Mutating a helical minibinder against an ankyrin repeat protein

The target is serine/threonine-protein phosphatase 6 regulatory ankyrin repeat subunit A from Geodia barretti, possibly just one domain of it: MQLLVSRGGATNLADNMGRTPLMMAAYFGHTNVIDLLMSRLSLPVEKLDLCHVDQQDNTALHLACLQSHEDCAMAILEKCSDEVIQMANSDQKTPLHISSKTGLVRVVQELVQRGADLNARDCDDNYPALCCAPNLHVAECLDSILQAMLGQKGIAL

The starting binder has 68 residues in two helices: LAKLRKELRKLLKKVGEAHYKLYELQKRGGSDSDEYDEAYRKFRRAAFELFDLMDRVEREQKRERKRR

Co-folded model of the target and the binder:
């Protein structure tokens, strides 16, 4: 209690990057902490925490995707709004751009199913499909996005 | 329209092959080589050609519906 007096009002709620405890759990891949924190998001006031952004405009979902924490990202997706799915960070990257680049196939498929914008352009003028980096899941992310683009246009093979 | 769909299938294959080339190059020496950069540019060009063709097929499908 008296620590605030001795330290001049320093806070532990957000770190130097503007990150909340939920965002830190997402960044470090602590899925059990994510699950615990997400259990409280049935209340309206807790829902706004998923829209919070750090100094690079990353949400918790962005951070989980950036650090390749697929289970954390999936846990966040279970509770997040469609608005969170469409949010772009300071590089204009949506969660779909980032998960495509890091090769998170389950996350990509879920984002596509939830209606993520397949035509969003990042600062490099790249669509999410162009962010699909080669990895152990060669072509799975790319295929999911291309099939969704075909589907949106009503094109049958 | 059938010709455009056949061309679309060919271009999908081309995009997939270009992407697989990037995977092979990354495995050998990572993603910081001139060879990787050139392969990425080829993949990007093929992908944009694919996107343009998807738009053309969509427009032609709409024209076919209006005629009927």
């Amino acid at each position: 209690m008296q620590l605030l007096v001795s330290r001049g009002g320093a806070t532990n709620l957000a770190d130097n990057m503007g990150r909340t405890p939920l965002m830190m759990a997402a960044y470090f891949g602590h899925t059990n902490v994510i699950d615990l924190l997400m259990s409280r998001l049935s209340l309206p006031v807790e829902k706004l925490d998923l829209c919070h952004v750090d100094q690079q405009d990353n949400t918790a979902l962005h951070l989980a995707c950036l650090q390749s924490h697929e289970d954390c990202a999936m846990a966040i997706l279970e509770k997040c709004s469609d608005e969170v799915i469409q949010m772009a960070n300071s590089d204009q990257k949506t969660p779909l751009h980032i998960s495509s680049k890091t090769g998170l196939v389950r996350v990509v498929q879920e984002l596509v199913q939830r209606g993520a914008d397949l035509n969003a352009r990042d600062c490099d003028d790249n669509y999410p499909a162009l962010c699909c980096a080669p990895n152990l899941h060669v072509a799975e992310c790319l295929d999911s996005i291309l099939q969704a683009m075909l589907g949106q246009k009503g094109i049958a093979l | 329209l059938a010709k455009l769909r056949k061309e679309l299938r060919k271009l999908l294959k081309k995009v997939g092959e270009a992407h697989y080339k990037l995977y092979e190059l990354q495995k050998r020496g990572g993603s910081d080589s001139d060879e990787y950069d050139e392969a990425y540019r080829k993949f990007r060009r093929a992908a944009f050609e694919l996107f343009d063709l998807m738009d053309r097929v969509e427009r032609e499908q709409k024209r076919e519906r209006k005629r009927r």

Residues numbered above 100 belong to the target; lower numbers, and all mutations, belong to the binder. The site comprises a loop containing Tyr127, Leu130 and Pro134, a helical face bearing Leu142, Leu146, Met149 and Lys153, and a tail ending at Leu157. All structures and binding effects here are predicted by computer, not measured in a laboratory. Each design is made from, and compared with, the best so far, called the baseline.

The first design carries R5K and S31E. Arg5, in helix 1, only grazes Ala156, and Ser31, in the connecting loop, has no lasting target contact. The pair is predicted to improve binding and becomes the baseline. Lys5 hydrogen-bonds to the Ala156 backbone and packs against Leu157, while Glu31 stays free. A better hold on the tail is the likely reason, though neither mutation is tested alone.

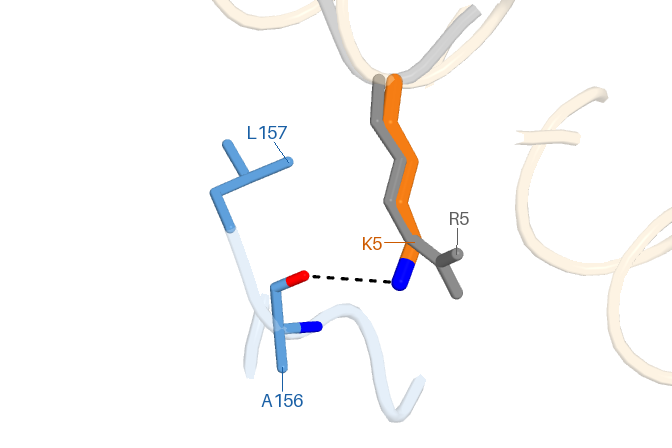
R5K beside Ala156 and Leu157, with the old side chain gray, the new one orange and target residues blue. Each close-up shows one of several predicted models, with close polar atoms joined by dashes; the text counts only contacts that most of the models share.

Next come K5T and A47V. Lys5 holds the tail, and Ala47 in helix 2 brushes Leu130. This design ranks lower. Val47 packs on Leu130, but Thr5 loses the hydrogen bond and scarcely reaches Leu157, probably because it is too short.

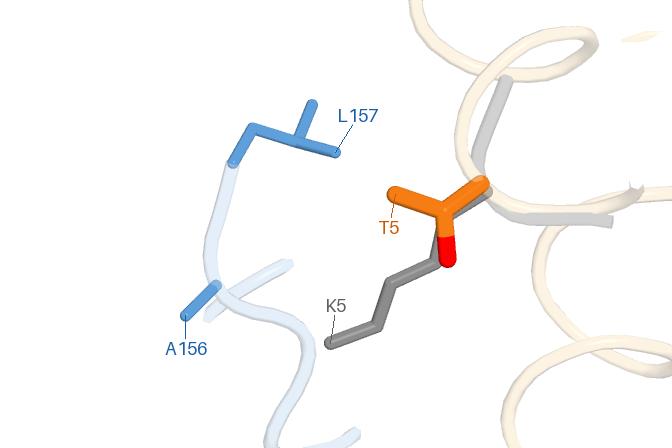
K5T with target Ala156 and Leu157.

Y36V and F43M replace two aromatics in helix 2, Tyr36 on Pro134 and Phe43 on Leu130. The result is less likely to bind, by the model. Met43 keeps its contact, but Val36 has none. Leu22 also leaves Pro134, and His19 and Tyr40 lose backbone hydrogen bonds, suggesting that the rings help seat the binder against the loop.

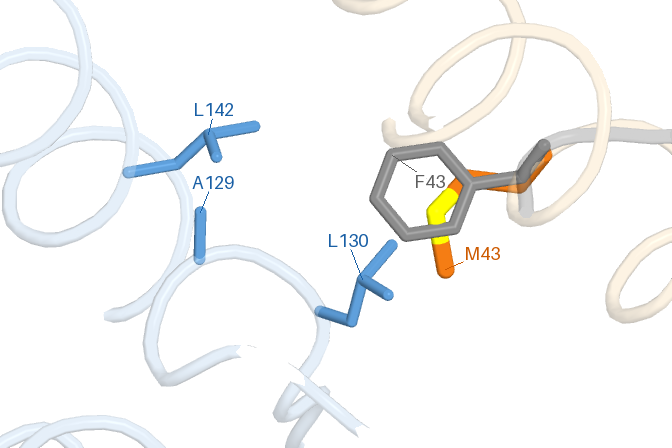
F43M with target Ala129, Leu130 and Leu142.

L8F and L50H alter a leucine in each helix. Leu8 rests on Ile155 and Leu157, and Leu50 on Leu146. Together they are predicted to be strongly deleterious. The model cannot place the binder with confidence, so new contacts are unknown. A bulky ring or a polar histidine could each disturb this nonpolar patch.

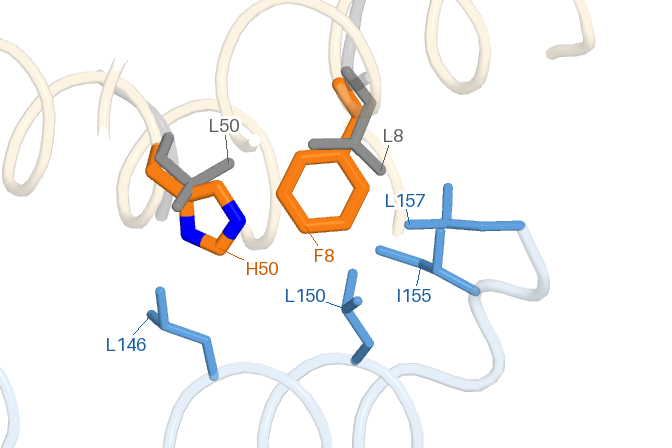
L8F and L50H with target Leu146, Leu150, Ile155 and Leu157.

Y23F and Q26A lie in helix 1, where Tyr23 packs on Pro134 and Asn135 and Gln26 lightly touches Pro134. The mutations are predicted to impair binding. Phe23 keeps the same partners and Ala26 packs on Pro134, so the contacts do not explain the loss.

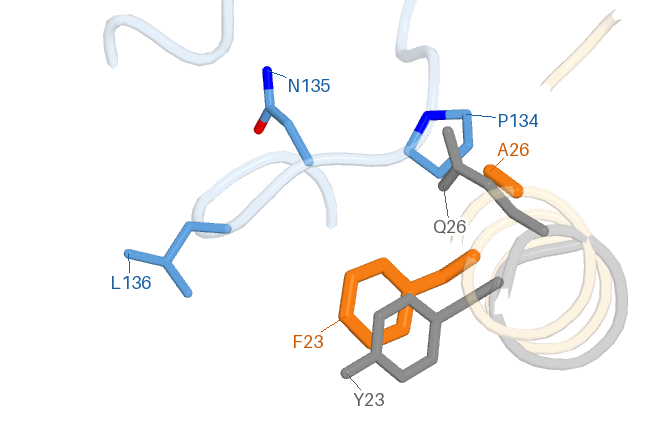
Y23F and Q26A with target Pro134, Asn135 and Leu136.

Another design pairs Q26A with H19G. His19, in helix 1, hydrogen-bonds to the Cys132 backbone and packs on Val138 and Leu142. The change is predicted to be roughly neutral, and the baseline stands. Gly19 barely meets Val138, but Ala26 and Glu31 pack on Pro134, and Leu12 on Leu146 and Leu150. These gains may offset the missing histidine.

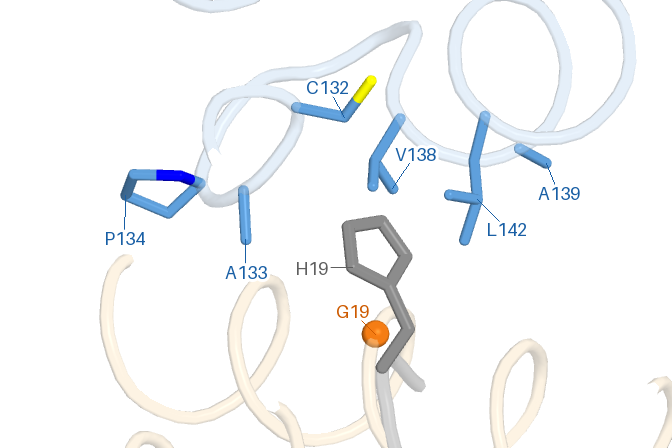
H19G with target Cys132, Val138, Leu142 and their neighbors.

K5F and H19V put nonpolar side chains in place of the residues that hydrogen-bond to Ala156 and Cys132. The design ranks far lower. Phe5 still packs on Leu157 and Val19 on Leu142, but both bonds disappear. Since glycine was tolerated at 19 alongside Q26A, losing that bond is unlikely to be the whole explanation.

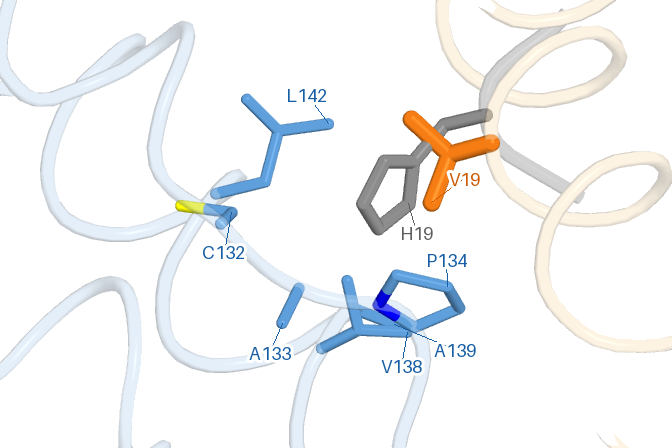
H19V with target Cys132, Val138, Leu142 and their neighbors.

L22A and F51I shrink a side chain in each helix. Leu22 packs on Pro134, and Phe51 on Tyr127 and Met149. This pair is predicted to stabilize the complex, and both mutations enter the baseline. Ile51 keeps the same partners, while Ala22 just brushes Cys132. His19 moves its hydrogen bond to the Cys131 backbone and adds packing on Cys132 and Ala139. Less bulk may let the binder settle against the loop, though the credit cannot be divided.

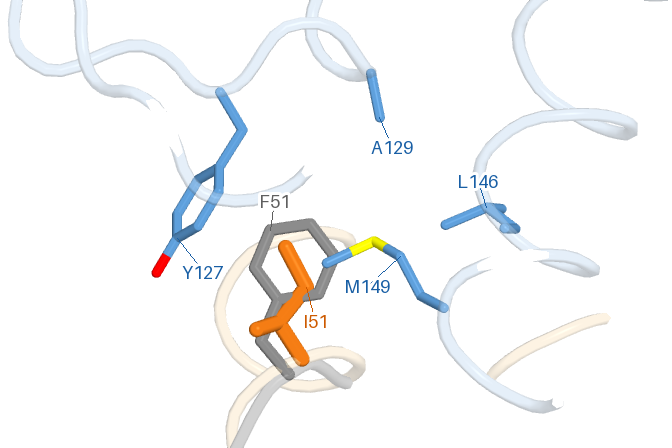
F51I with target Tyr127, Ala129, Leu146 and Met149.

In the design with Y20V and F48M, the replaced Tyr20 has no steady target contact, while Phe48 in helix 2 lies on Tyr127 and Leu130. Binding is predicted to be impaired. Val20 stays free and Met48 keeps both partners, but His19 and Gln26 lose their hydrogen bonds to Cys131 and Ala133. A flexible methionine may support the loop less well than a flat ring.

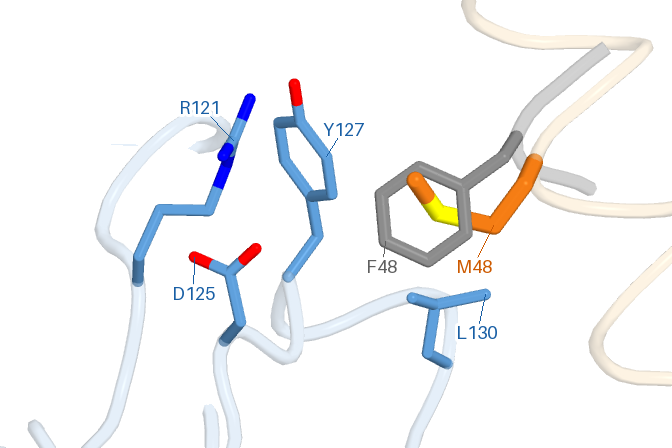
F48M with target Arg121, Asp125, Tyr127 and Leu130.

Y23Q and M54Y affect opposite ends of the site. Tyr23 now covers Pro134, Asn135 and Leu136, and Met54 in helix 2 nestles among Met149, Leu150, Lys153 and Ile155. The design is far less likely to bind, by the model, which finds no reliable placement. Tyrosine may be too large for the space around 54, and glutamine may cover the loop poorly.

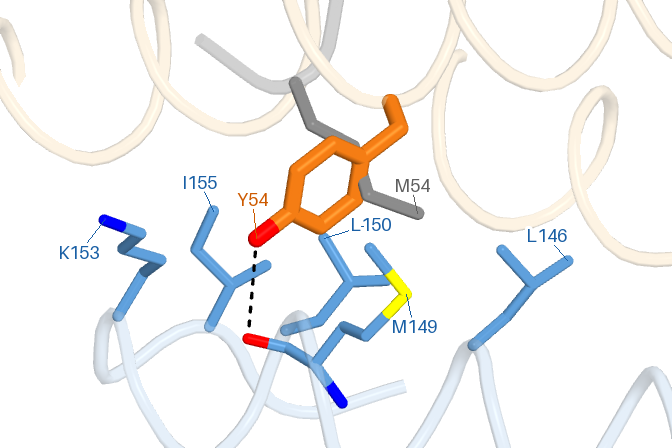
M54Y with target Leu146, Met149, Leu150, Lys153 and Ile155.

A22D and Y23M change neighbors, Ala22 by Cys132 and Tyr23 over Pro134 to Leu136. They are predicted to destabilize the complex greatly. Asp22 finds no partner, and Met23 keeps Pro134 and Asn135 but trades Leu136 for Ala139. The hydrogen bonds to Cys131 and Ala133 vanish. An unpaired charge beside the loop is one plausible cost.

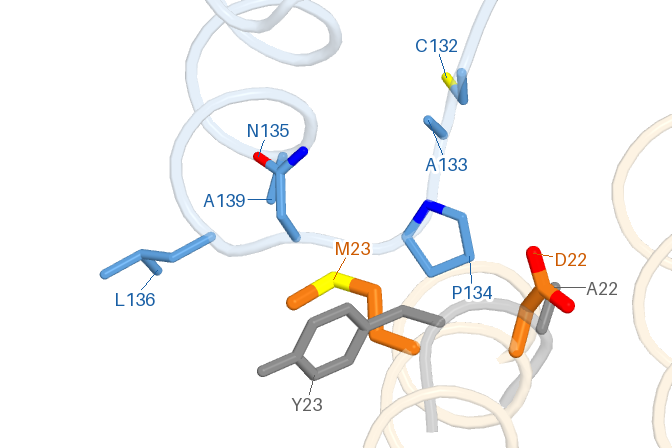
Y23M and A22D with target Cys132 through Leu136, and Ala139.

F48V and E58A follow. Phe48 covers Tyr127 and Leu130, while Glu58, further along helix 2, packs against Lys153 and forms a salt bridge with it. The pair ranks much lower. Val48 loses touch with the target, and Ala58 only skims Lys153 and Ile155. Lost packing and a lost charge pair could both contribute.

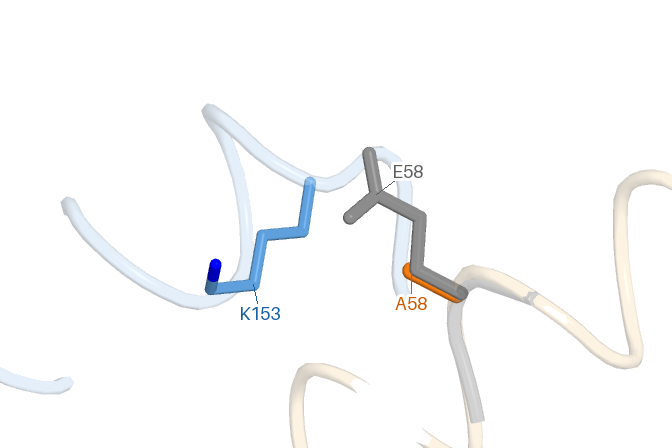
E58A with target Lys153.

F48I and I51F swap the two side chains on Tyr127, of which Phe48 also touches Leu130 and Ile51 also touches Met149. The swap is predicted to be highly deleterious. Phe51 reaches all those target residues, but Ile48 makes no steady contact, and His19 returns its bond to Cys132. The ring's position evidently matters: like valine, isoleucine seems unable to span the gap from 48.

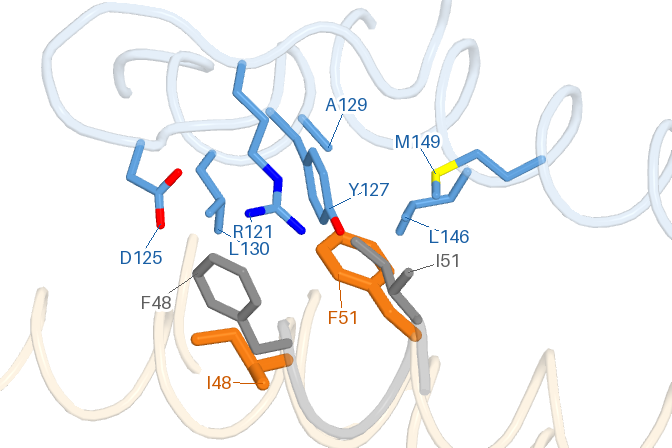
I51F and F48I with target Tyr127, Leu130, Met149 and their neighbors.

L12K and Y23L both fall in helix 1. Leu12 grazes Leu146, Leu150 and Leu157, and Tyr23 covers Pro134 to Leu136. The model finds this design less likely to bind. Lys12 gains a salt bridge with Asp143 and packs on Leu150, but Leu23 shifts to Cys132 and Ala133, and Gln26 loses its hydrogen bond. The new charge pair apparently cannot repay the disturbance at the loop.

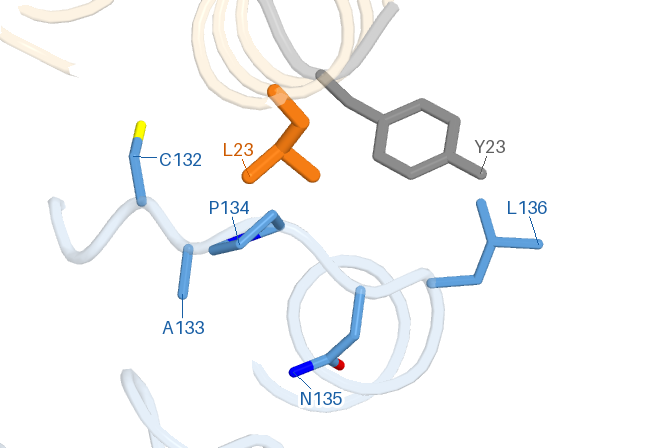
Y23L with target Cys132 through Leu136.

R9W and Q26V replace Arg9, which packs on Leu157, and Gln26, which hydrogen-bonds to the Ala133 backbone and packs on Ala133 and Pro134. They are predicted to impair binding severely. Trp9 hardly touches Leu157, Val26 loses its contacts, and His19 releases Cys131. Helix 1 probably loosens at both tail and loop.

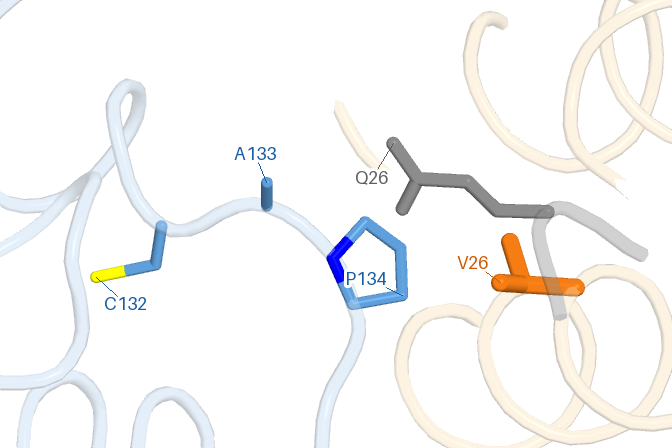
Q26V with target Cys132, Ala133 and Pro134.

H19W and K27I change His19, bonded to Cys131 and packed on Cys132, Val138, Ala139 and Leu142, and Lys27, which grazes Pro134. The design ranks far lower. Ile27 makes no steady contact. Trp19 packs broadly and bonds to the Cys132 backbone, but Gln26 leaves Ala133 and Tyr40 leaves Cys132. The larger ring may crowd its neighbors off the loop.

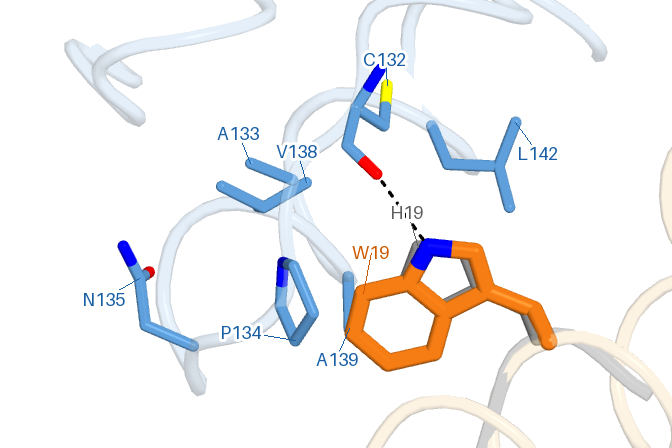
H19W with target Cys132, Pro134, Val138, Ala139, Leu142 and their neighbors.

The best design carries R5K, L22A, S31E and F51I. It ranks far higher than the start and has a confidently predicted interface: LAKLKKELRKLLKKVGEAHYKAYELQKRGGEDSDEYDEAYRKFRRAAFELIDLMDRVEREQKRERKRR

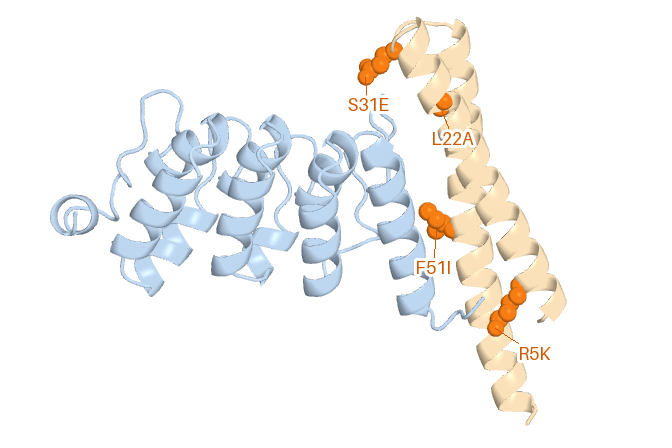
The final complex, target pale blue and binder pale orange, with side chains that differ from the start as orange spheres.

Because mutations came in pairs, preferences at single positions are inferences. At the target's loop, the predictions favor aromatic packing from Tyr23, Phe43 and Phe48, with a small, uncharged residue at 22. They also favor side chains that hydrogen-bond to its backbone: Gln26 to Ala133, Tyr40 to Leu130, Arg44 to Asp124 and His19 to Cys131, although glycine at 19 was tolerated in one setting.

Along the target's helix and tail, the favored design uses nonpolar, nonaromatic side chains: Leu8, Leu50, Ile51, Met54 and Val57. Acidic Asp55 and Glu58 pair with Lys153, while long, polar Lys5 and Gln61 reach the tail's backbone and Arg9 rests on Leu157.

The predictions argue against replacing Tyr23 or Phe48, especially with a short, branched side chain at 48. They also disfavor added rings at 5, 8, 9 or 54, valine or tryptophan at 19, and combinations that give up the hydrogen bond at 5 or the salt bridge at 58.